A binder for this site on the STAS-like domain-containing protein from Alteromonadales faces a mixed chemical problem. Aromatic and aliphatic side chains lie among serines, glycines and acidic residues, mostly on loops, and covering the oily groups risks taking water away from their polar neighbours.

The target sequence: MSEGIMEYKINLAKDFSEFPFGRYKDTDGEFTGEAFREDHLRPILIKIKSEDTLLIDLADVAIGIGSSFLNESFAGAVKKGYIDKESFLKILKIKCDDDLYEKEIKEYIIDATMNKNARS

The starting design, an 83-residue minibinder that meets the target with helices 1 and 3: SRREADRVYEAVVQALKEIEKAEAALRRAGVSPDEIRRRIARLAARKATEIRDAVGGSDDFPDLLRDFLEVNERALERFLRRQ

Backbone model:
Amino acid sequence: MSEGIMEYKINLAKDFSEFPFGRYKDTDGEFTGEAFREDHLRPILIKIKSEDTLLIDLADVAIGIGSSFLNESFAGAVKKGYIDKESFLKILKIKCDDDLYEKEIKEYIIDATMNKNARS
Amino acid sequence: SRREADRVYEAVVQALKEIEKAEAALRRAGVSPDEIRRRIARLAARKATEIRDAVGGSDDFPDLLRDFLEVNERALERFLRRQ
């Protein structure tokens, strides 16, 4: 068993894209919410434990982040069943210069409903 | 297609850089915050139209274009709060 608490970190700009825009990989390109969810969030979320944390650092994003991106990545993780909303809200930390993105992200997570096919 | 999506994405990135430069020039010229907001919103809307037209007028990229417009509006809001 692990004796340590894991503190996962992702820097959105440095680890993924300075211009995180759009929703779906096949219609909106490489640096979309779906791509971030599947390539960066999912590998952590399916193994993260309740005492662990995941810090998403947004401070280096050049201009901003689209709402389609944020919804598809964070709420999409709940909809896909990778993590339940209460667990996600507990472990998720957002680093940004102001709190507007953190509030938006948490609202999307709270509003998400898991797709009934995701448990299969 | 993925190549078409990559082209749209790169056009969005280029448009964002041009808008940021235009906002900075208006600020240096002493244009009022309200007038900057109006001019930049119009410029962003024109850029969104130009991008959509360049890919054949397709509605295939509505999330990219919405995100583009939203980011410009939010950036302007932060600028106006500091004035």
């Amino acid at each position: 068993m692990s004796e340590g608490i894991m503190e996962y970190k992702i820097n959105l700009a440095k680890d993924f894209s300075e211009f995180p825009f759009g929703r779906y990989k096949d219609t909106d390109g490489e640096f979309t919410g779906e791509a971030f969810r599947e390539d960066h969030l999912r590998p952590i979320l399916i193994k993260i434990k309740s005492e662990d944390t995941l810090l998403i650092d947004l401070a280096d994003v050049a201009i901003g982040i689209g709402s389609s991106f944020l919804n598809e990545s964070f709420a999409g993780a709940v909809k896909k069943g990778y993590i339940d909303k209460e667990s996600f809200l507990k472990i998720l930390k957002i680093k940004c210069d102001d709190d507007l993105y953190e509030k938006e992200i948490k609202e999307y997570i709270i509003d998400a409903t898991m797709n009934k096919n995701a448990r299969s | 297609s993925r190549r078409e999506a990559d082209r749209v994405y790169e056009a969005v990135v280029q448009a964002l850089k041009e808008i940021e430069k235009a906002e900075a020039a208006l600020r240096r010229a002493g244009v009022s915050p309200d007038e900057i907001r109006r001019r930049i919103a119009r410029l962003a809307a024109r850029k969104a139209t130009e991008i959509r037209d360049a890919v054949g007028g397709s509605d295939d990229f509505p999330d990219l274009l919405r995100d583009f417009l939203e980011v410009n509006e939010r950036a302007l809001e932060r600028f106006l709060r500091r004035q």

Every structure and outcome here is a computed prediction, with nothing measured in an assay. Each round makes one or more replacements in the reference, the best design so far, and is compared with it.

## Round 1: Arg81Asn

How does Arg81Asn alter recognition of the target? Predicted recognition is about the same, and the starting design remains the reference. The binder's Arg81, late in helix 3, only grazes the target's Leu100, and asparagine finds no lasting partner. There appears to be little to lose here.

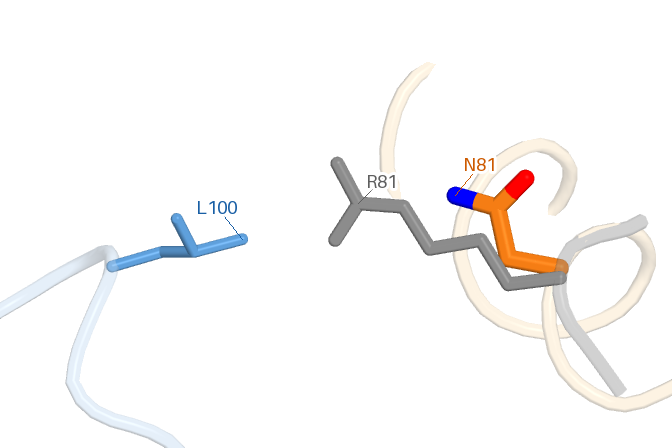
Arg81Asn, with the old side chain in gray, the new one in orange and the target's Leu100 in blue. Here and below, any dashes link polar atoms that lie close in one sampled model; the text follows the consensus of the predictions, so the two can differ.

## Round 2: Val71Ile

Does Val71Ile make a better binder than the reference? Yes, it is predicted to be far better, and it becomes the reference. On helix 3, valine rests against the target's Phe21, Ile63, Gly64 and Ile65. Isoleucine keeps all but Ile65, whose backbone now hydrogen-bonds to the binder's Arg74. The binder's Tyr9 also reaches the target's Phe21, although a salt bridge to the target's Arg23 disappears. The extra carbon probably fills this hydrophobic patch more snugly.

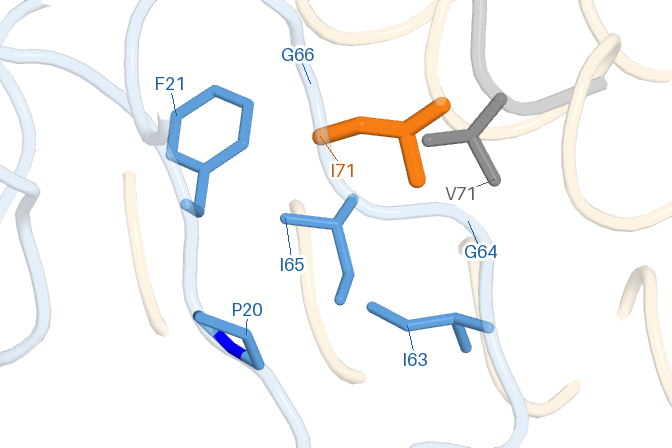
Val71Ile among the target's Phe21, Ile63, Gly64 and Ile65.

## Round 3: Asp67Thr, Arg81Asn

Is Asp67Thr with Arg81Asn better, worse or a tie? Far worse in the prediction, so both are dropped. In the reference, the binder's Asp67 touches the target's Phe21 and hydrogen-bonds to its Ser68, while the binder's Arg81 now pairs with the target's Asp98. The variant cannot be placed reliably. Since Arg81Asn is tolerated in the starting design, suspicion falls on losing the aspartate, though that replacement is never tested alone.

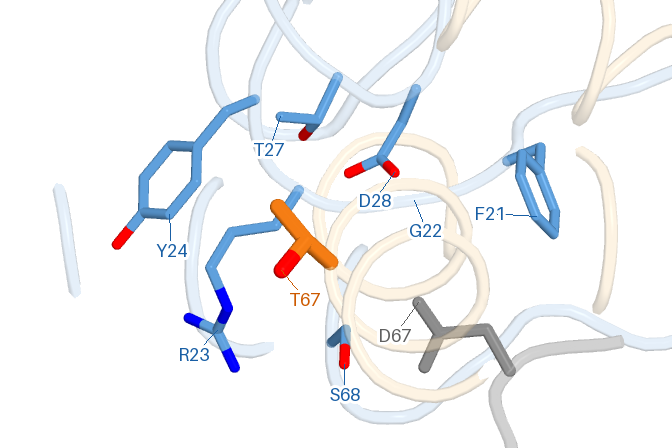
Asp67Thr laid onto the earlier design's pose, near the target's Phe21, Gly22, Arg23 and Ser68.

## Round 4: Tyr9Asn, Leu16Phe

Does Tyr9Asn with Leu16Phe bind more strongly than the reference? No, predicted binding is far weaker, and neither is kept. On helix 1, Tyr9 hydrogen-bonds to the target's Ser17 and Phe19 backbone and nestles among its Phe19, Phe21, Gly29 and Phe31. Asparagine holds none of these. Binder position 16 trades the target's Ile63 for Phe21, and the whole binder shifts. Losing tyrosine is a plausible cause, but the two effects are entangled.

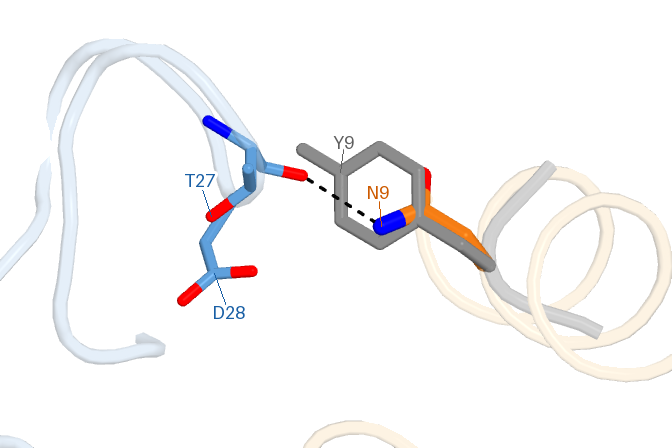
Tyr9Asn near the target's Thr27 and Asp28, with the old binder laid onto the new pose.

## Round 5: Lys17Phe

What does Lys17Phe do to recognition? Predicted recognition worsens greatly, so lysine stays. This helix 1 lysine lies against the target's Phe19, whereas phenylalanine makes no stable contact. Lysine's flexible hydrocarbon stem may follow the target's ring in a way that a rigid ring cannot.

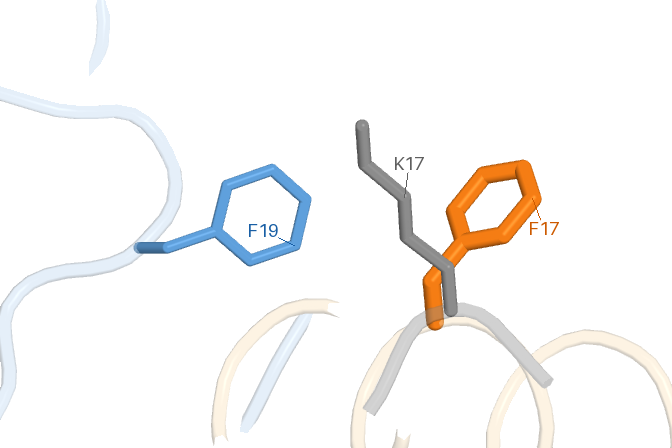
Lys17Phe beside the target's Phe19.

## Round 6: Ala5Gln, Val13Trp

Is the version with Ala5Gln and Val13Trp the better binder? No, it is predicted to be far poorer, and the reference stands. On helix 1, Ala5 fits against the target's Thr27, and Val13 against the target's Phe19. With both enlarged, no dependable binding arrangement emerges. Crowding is a reasonable guess, and either position could be responsible.

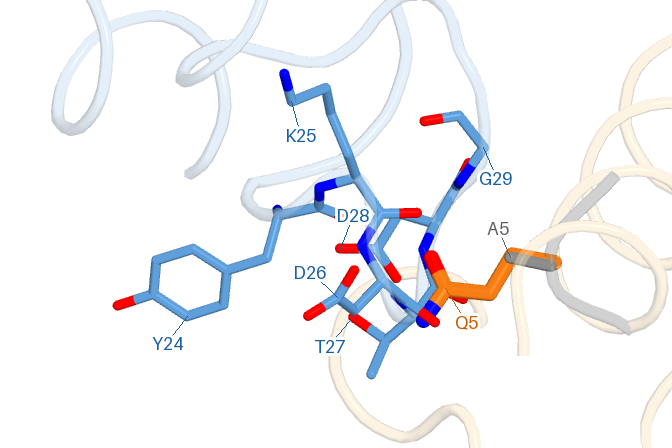
Ala5Gln laid onto the earlier design's pose, beside the target's Asp26, Thr27 and Asp28.

## Round 7: Leu16Tyr, Glu70Thr

Which describes Leu16Tyr with Glu70Thr: better, worse or tie? The computed outcome is far worse, and the pair is discarded. The binder's Leu16 touches the target's Ile63, while Glu70 on helix 3 hydrogen-bonds to the side chain and backbone of the target's Ser67. The variant's placement is too uncertain to interpret. Threonine may fall short of the serine, or tyrosine may bring an unwelcome hydroxyl to an oily surface.

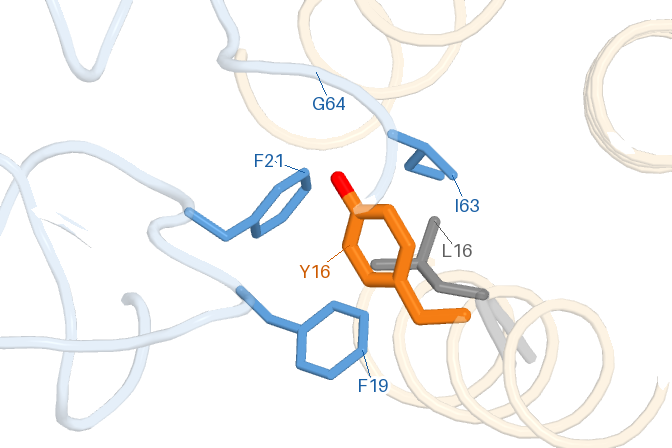
Leu16Tyr with the target's Phe19, Phe21, Ile63 and Gly64.

## Round 8: Arg78Gln

Is the Arg78Gln variant a stronger binder? No, it is predicted to be about equivalent, and arginine stays. From helix 3, Arg78 forms a salt bridge with the target's Asp97 and hydrogen-bonds to its backbone at Val61 and Ile63. Glutamine merely brushes the target's Ala62, Ile63, Gly64 and Tyr101. The contacts do not explain the tie; perhaps arginine's bonds only just repay the cost of shedding water.

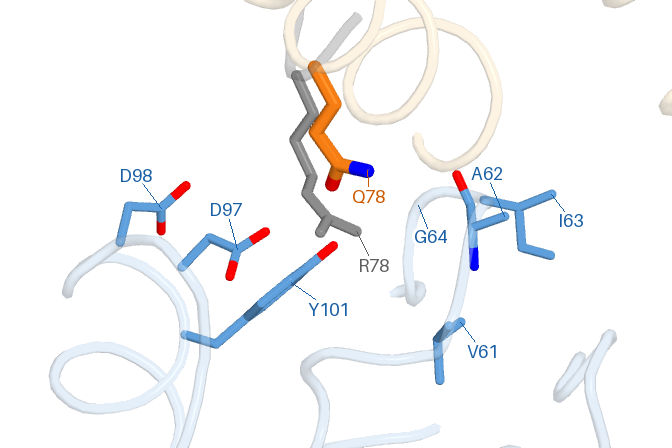
Arg78Gln near the target's Val61, Ile63, Asp97 and Tyr101.

## Round 9: Tyr9Leu

How does Tyr9Leu affect recognition? It worsens sharply in the prediction, so tyrosine is retained. Leucine contacts the target's Phe21 and Asp28, but gives up tyrosine's hydrogen bonds and its packing with the target's Phe19, Gly29 and Phe31. The binder's Ala5 and Val13 lose contacts too. Hydrophobicity alone seems insufficient to seat this part of helix 1.

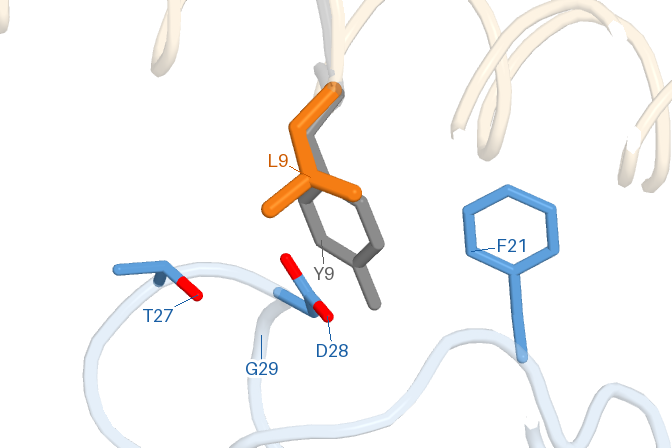
Tyr9Leu near the target's Phe21 and Asp28, with the old binder laid onto the new pose.

## Round 10: Ala5Gly, Leu64Trp

Do Ala5Gly and Leu64Trp together give a better binder? Yes, predicted binding improves, and both enter the reference. Tryptophan on helix 3 meets the target's Phe21, as leucine does, but offers a broader, aromatic surface. Glycine gives up alanine's packing on the target's Thr27 and only skims that loop, while the binder's Ser1 and Arg2 gain backbone-to-backbone hydrogen bonds with the target's Asp26. Either replacement could contribute, and the gain comes despite a lost salt bridge from the binder's Arg78.

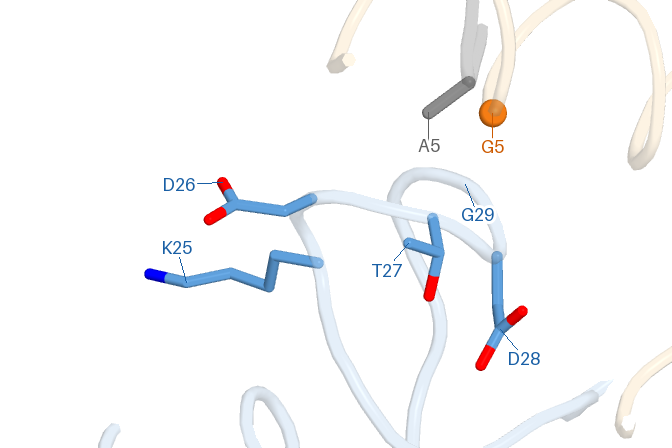
Ala5Gly beside the target's loop from Lys25 to Gly29.

## Round 11: Ser1Arg, Asp6Asn, Val13Phe, Arg66Pro

Better, worse or tie for Ser1Arg, Asp6Asn, Val13Phe and Arg66Pro combined? Far worse, as modelled, and none is carried forward. The binder's first residues lose their backbone bonds to the target's Asp26, and its positions 6 and 66 lose faint contacts. Phe13, like valine, still meets the target's Phe19. Proline, lacking a backbone NH, may also disturb helix 3, but no single cause can be assigned.

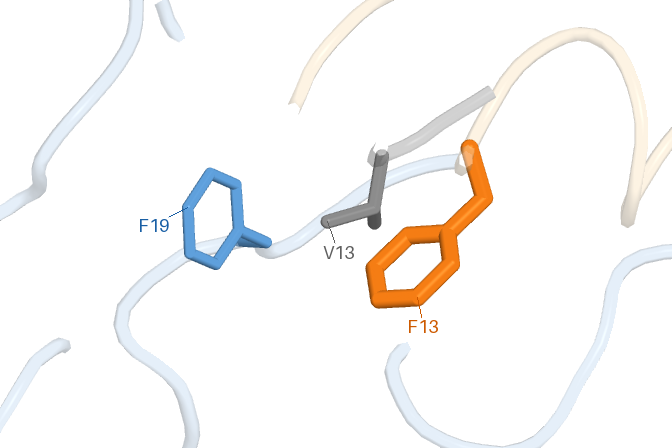
Val13Phe beside the target's Phe19.

## Round 12: Tyr9Phe

Does Tyr9Phe strengthen binding? No, computed binding is far weaker, and the reference is unchanged. The ring still sits among the target's Phe19, Phe21 and Phe31, but its Gly29 contact and the hydrogen bonds to the target's Ser17 and Phe19 backbone vanish. Since only a hydroxyl is removed, that group appears important, which also fits the results with leucine and asparagine.

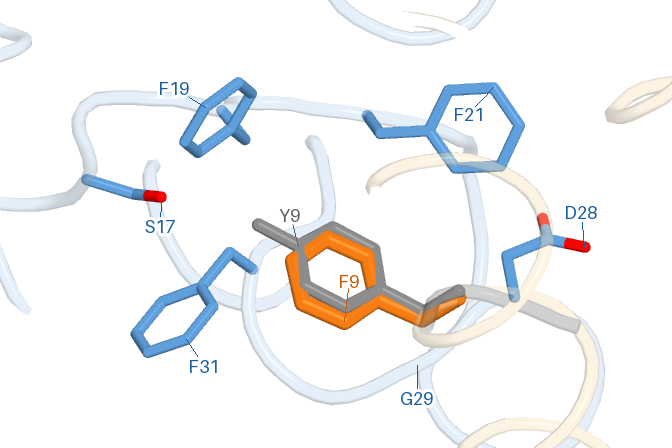
Tyr9Phe among the target's Ser17, Phe19, Phe21 and Phe31.

## Round 13: Asp6Arg, Leu16Phe, Glu20Leu, Ala45Asp

How do Asp6Arg, Leu16Phe, Glu20Leu and Ala45Asp change recognition? Predicted recognition improves, and all four join the reference. Where the binder's Leu16 scarcely reaches the target's Ile63, phenylalanine spans the target's Phe19, Phe21 and Ile63. Leu20, a turn further along helix 1, keeps glutamate's contact with that isoleucine without bringing a charge.

Binder position 6 still only grazes the target's Gly29 and Glu30, and position 45 on helix 2 has no regular partner. Better hydrophobic coverage is a likely explanation, though no replacement is isolated. Phe16 is evidently acceptable here, which adds to the suspicion of Tyr9Asn in round 4.

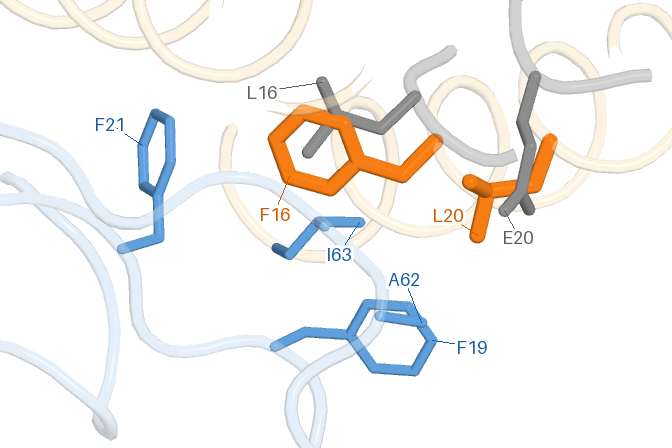
Leu16Phe and Glu20Leu with the target's Phe19, Phe21, Ala62 and Ile63.

## Round 14: Val12Ile, Val13Ala, Phe16Met, Arg78Lys

Is the binder better with Val12Ile, Val13Ala, Phe16Met and Arg78Lys? No, it is predicted to be much poorer, and the set is dropped. The binder's Ile12 preserves valine's contact with the target's Phe21, but Met16 loses that ring, and Ala13 hardly reaches the target's Phe19. Lys78 keeps neither arginine's backbone hydrogen bonds nor its salt bridge to the target's Asp97. Given the earlier tie with Arg78Gln, thinner packing along helix 1 is the likelier cause.

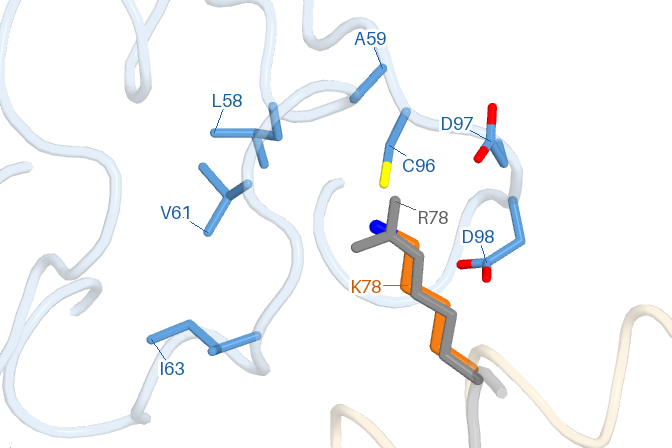
Arg78Lys near the target's Ala59, Val61 and Asp97.

## Round 15: Arg74Tyr

Does Arg74Tyr count as better, worse or a tie? Worse, by prediction, so arginine remains. On helix 3, Arg74 hydrogen-bonds to the target's Ile65 backbone, lies against its Tyr101 and forms a salt bridge with its Glu104. Tyrosine touches the target's Gly64 and Tyr101 but supplies neither polar interaction, suggesting that packing does only part of arginine's job.

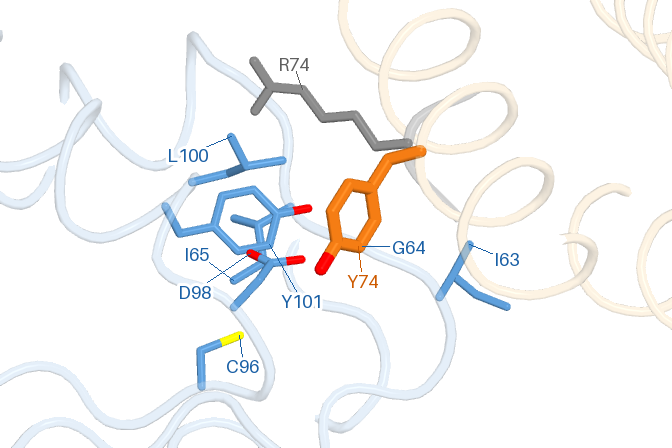
Arg74Tyr with the target's Gly64, Ile65 and Tyr101.

## Round 16: Tyr9Val, Glu70Leu

Is Tyr9Val with Glu70Leu a stronger binder than the reference? No, it is expected to be far weaker, and neither is adopted. In the reference, the binder's Tyr9 hydrogen-bonds to the target's Phe19 backbone, and its Glu70 to the target's Ser67. The variant has no trustworthy placement. Neither new side chain can form hydrogen bonds, and the earlier losses at position 9 leave the cost of Glu70Leu unknown.

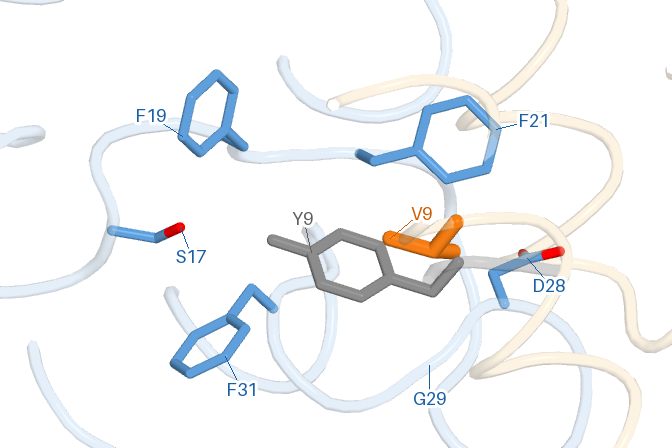
Tyr9Val laid onto the earlier design's pose, among the target's Ser17, Phe19, Phe21 and Phe31.

## Round 17: Gly5Ala

What happens to recognition with Gly5Ala? It is essentially unchanged in the prediction, and glycine stays. Alanine firms up glycine's light contact with the target's Thr27 and Asp28, while the binder's Ser1 and Arg2 lose their backbone bonds to the target's Asp26. These effects may cancel. The tie points to Leu64Trp as the source of the gain in round 10, although the surrounding sequence now differs.

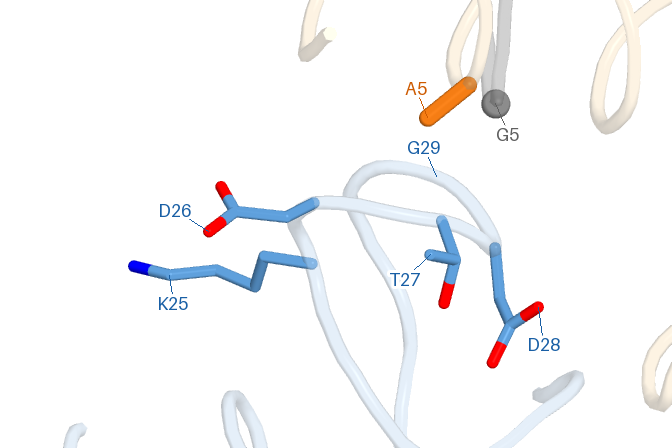
Gly5Ala beside the target's Asp26, Thr27 and Asp28.

## What the target wants

The best design comes from round 13 and is predicted to bind far better than the start. It carries Ala5Gly, Asp6Arg, Leu16Phe, Glu20Leu, Ala45Asp, Leu64Trp and Val71Ile.

Its sequence: SRREGRRVYEAVVQAFKEILKAEAALRRAGVSPDEIRRRIARLADRKATEIRDAVGGSDDFPDWLRDFLEINERALERFLRRQ

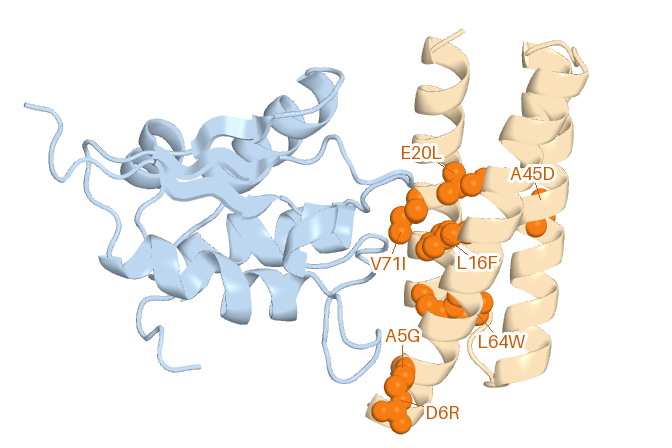
The final complex, with the target in pale blue, the binder in pale orange and side chains that differ from the start as orange spheres.

The predictions favor closely fitted hydrophobic cover over the target's Phe19, Phe21 and Ile63. On the binder, Ile71 has the clearest support, while Phe16, Leu20 and Trp64 succeed within combinations. Val12, Val13 and the stem of Lys17 complete that surface.

Around it, they favor specific polar partners: the binder's Tyr9, with both ring and hydroxyl, at the target's Phe19 loop, and its Arg74 near the target's Ile65 and Glu104. The binder's acidic Asp67 and Glu70 also seem worth keeping opposite the target's Ser68 and Ser67, though that evidence comes from paired replacements.

Binder position 5 accepts glycine or alanine, and positions 78 and 81 each tolerate an amide in the design where it is tested alone. The predictions argue against replacing the binder's Tyr9, or putting phenylalanine at 17 or tyrosine at 74. More tentatively, they discourage resizing Val13, introducing proline into helix 3 and removing the carboxylates that face the target's serines.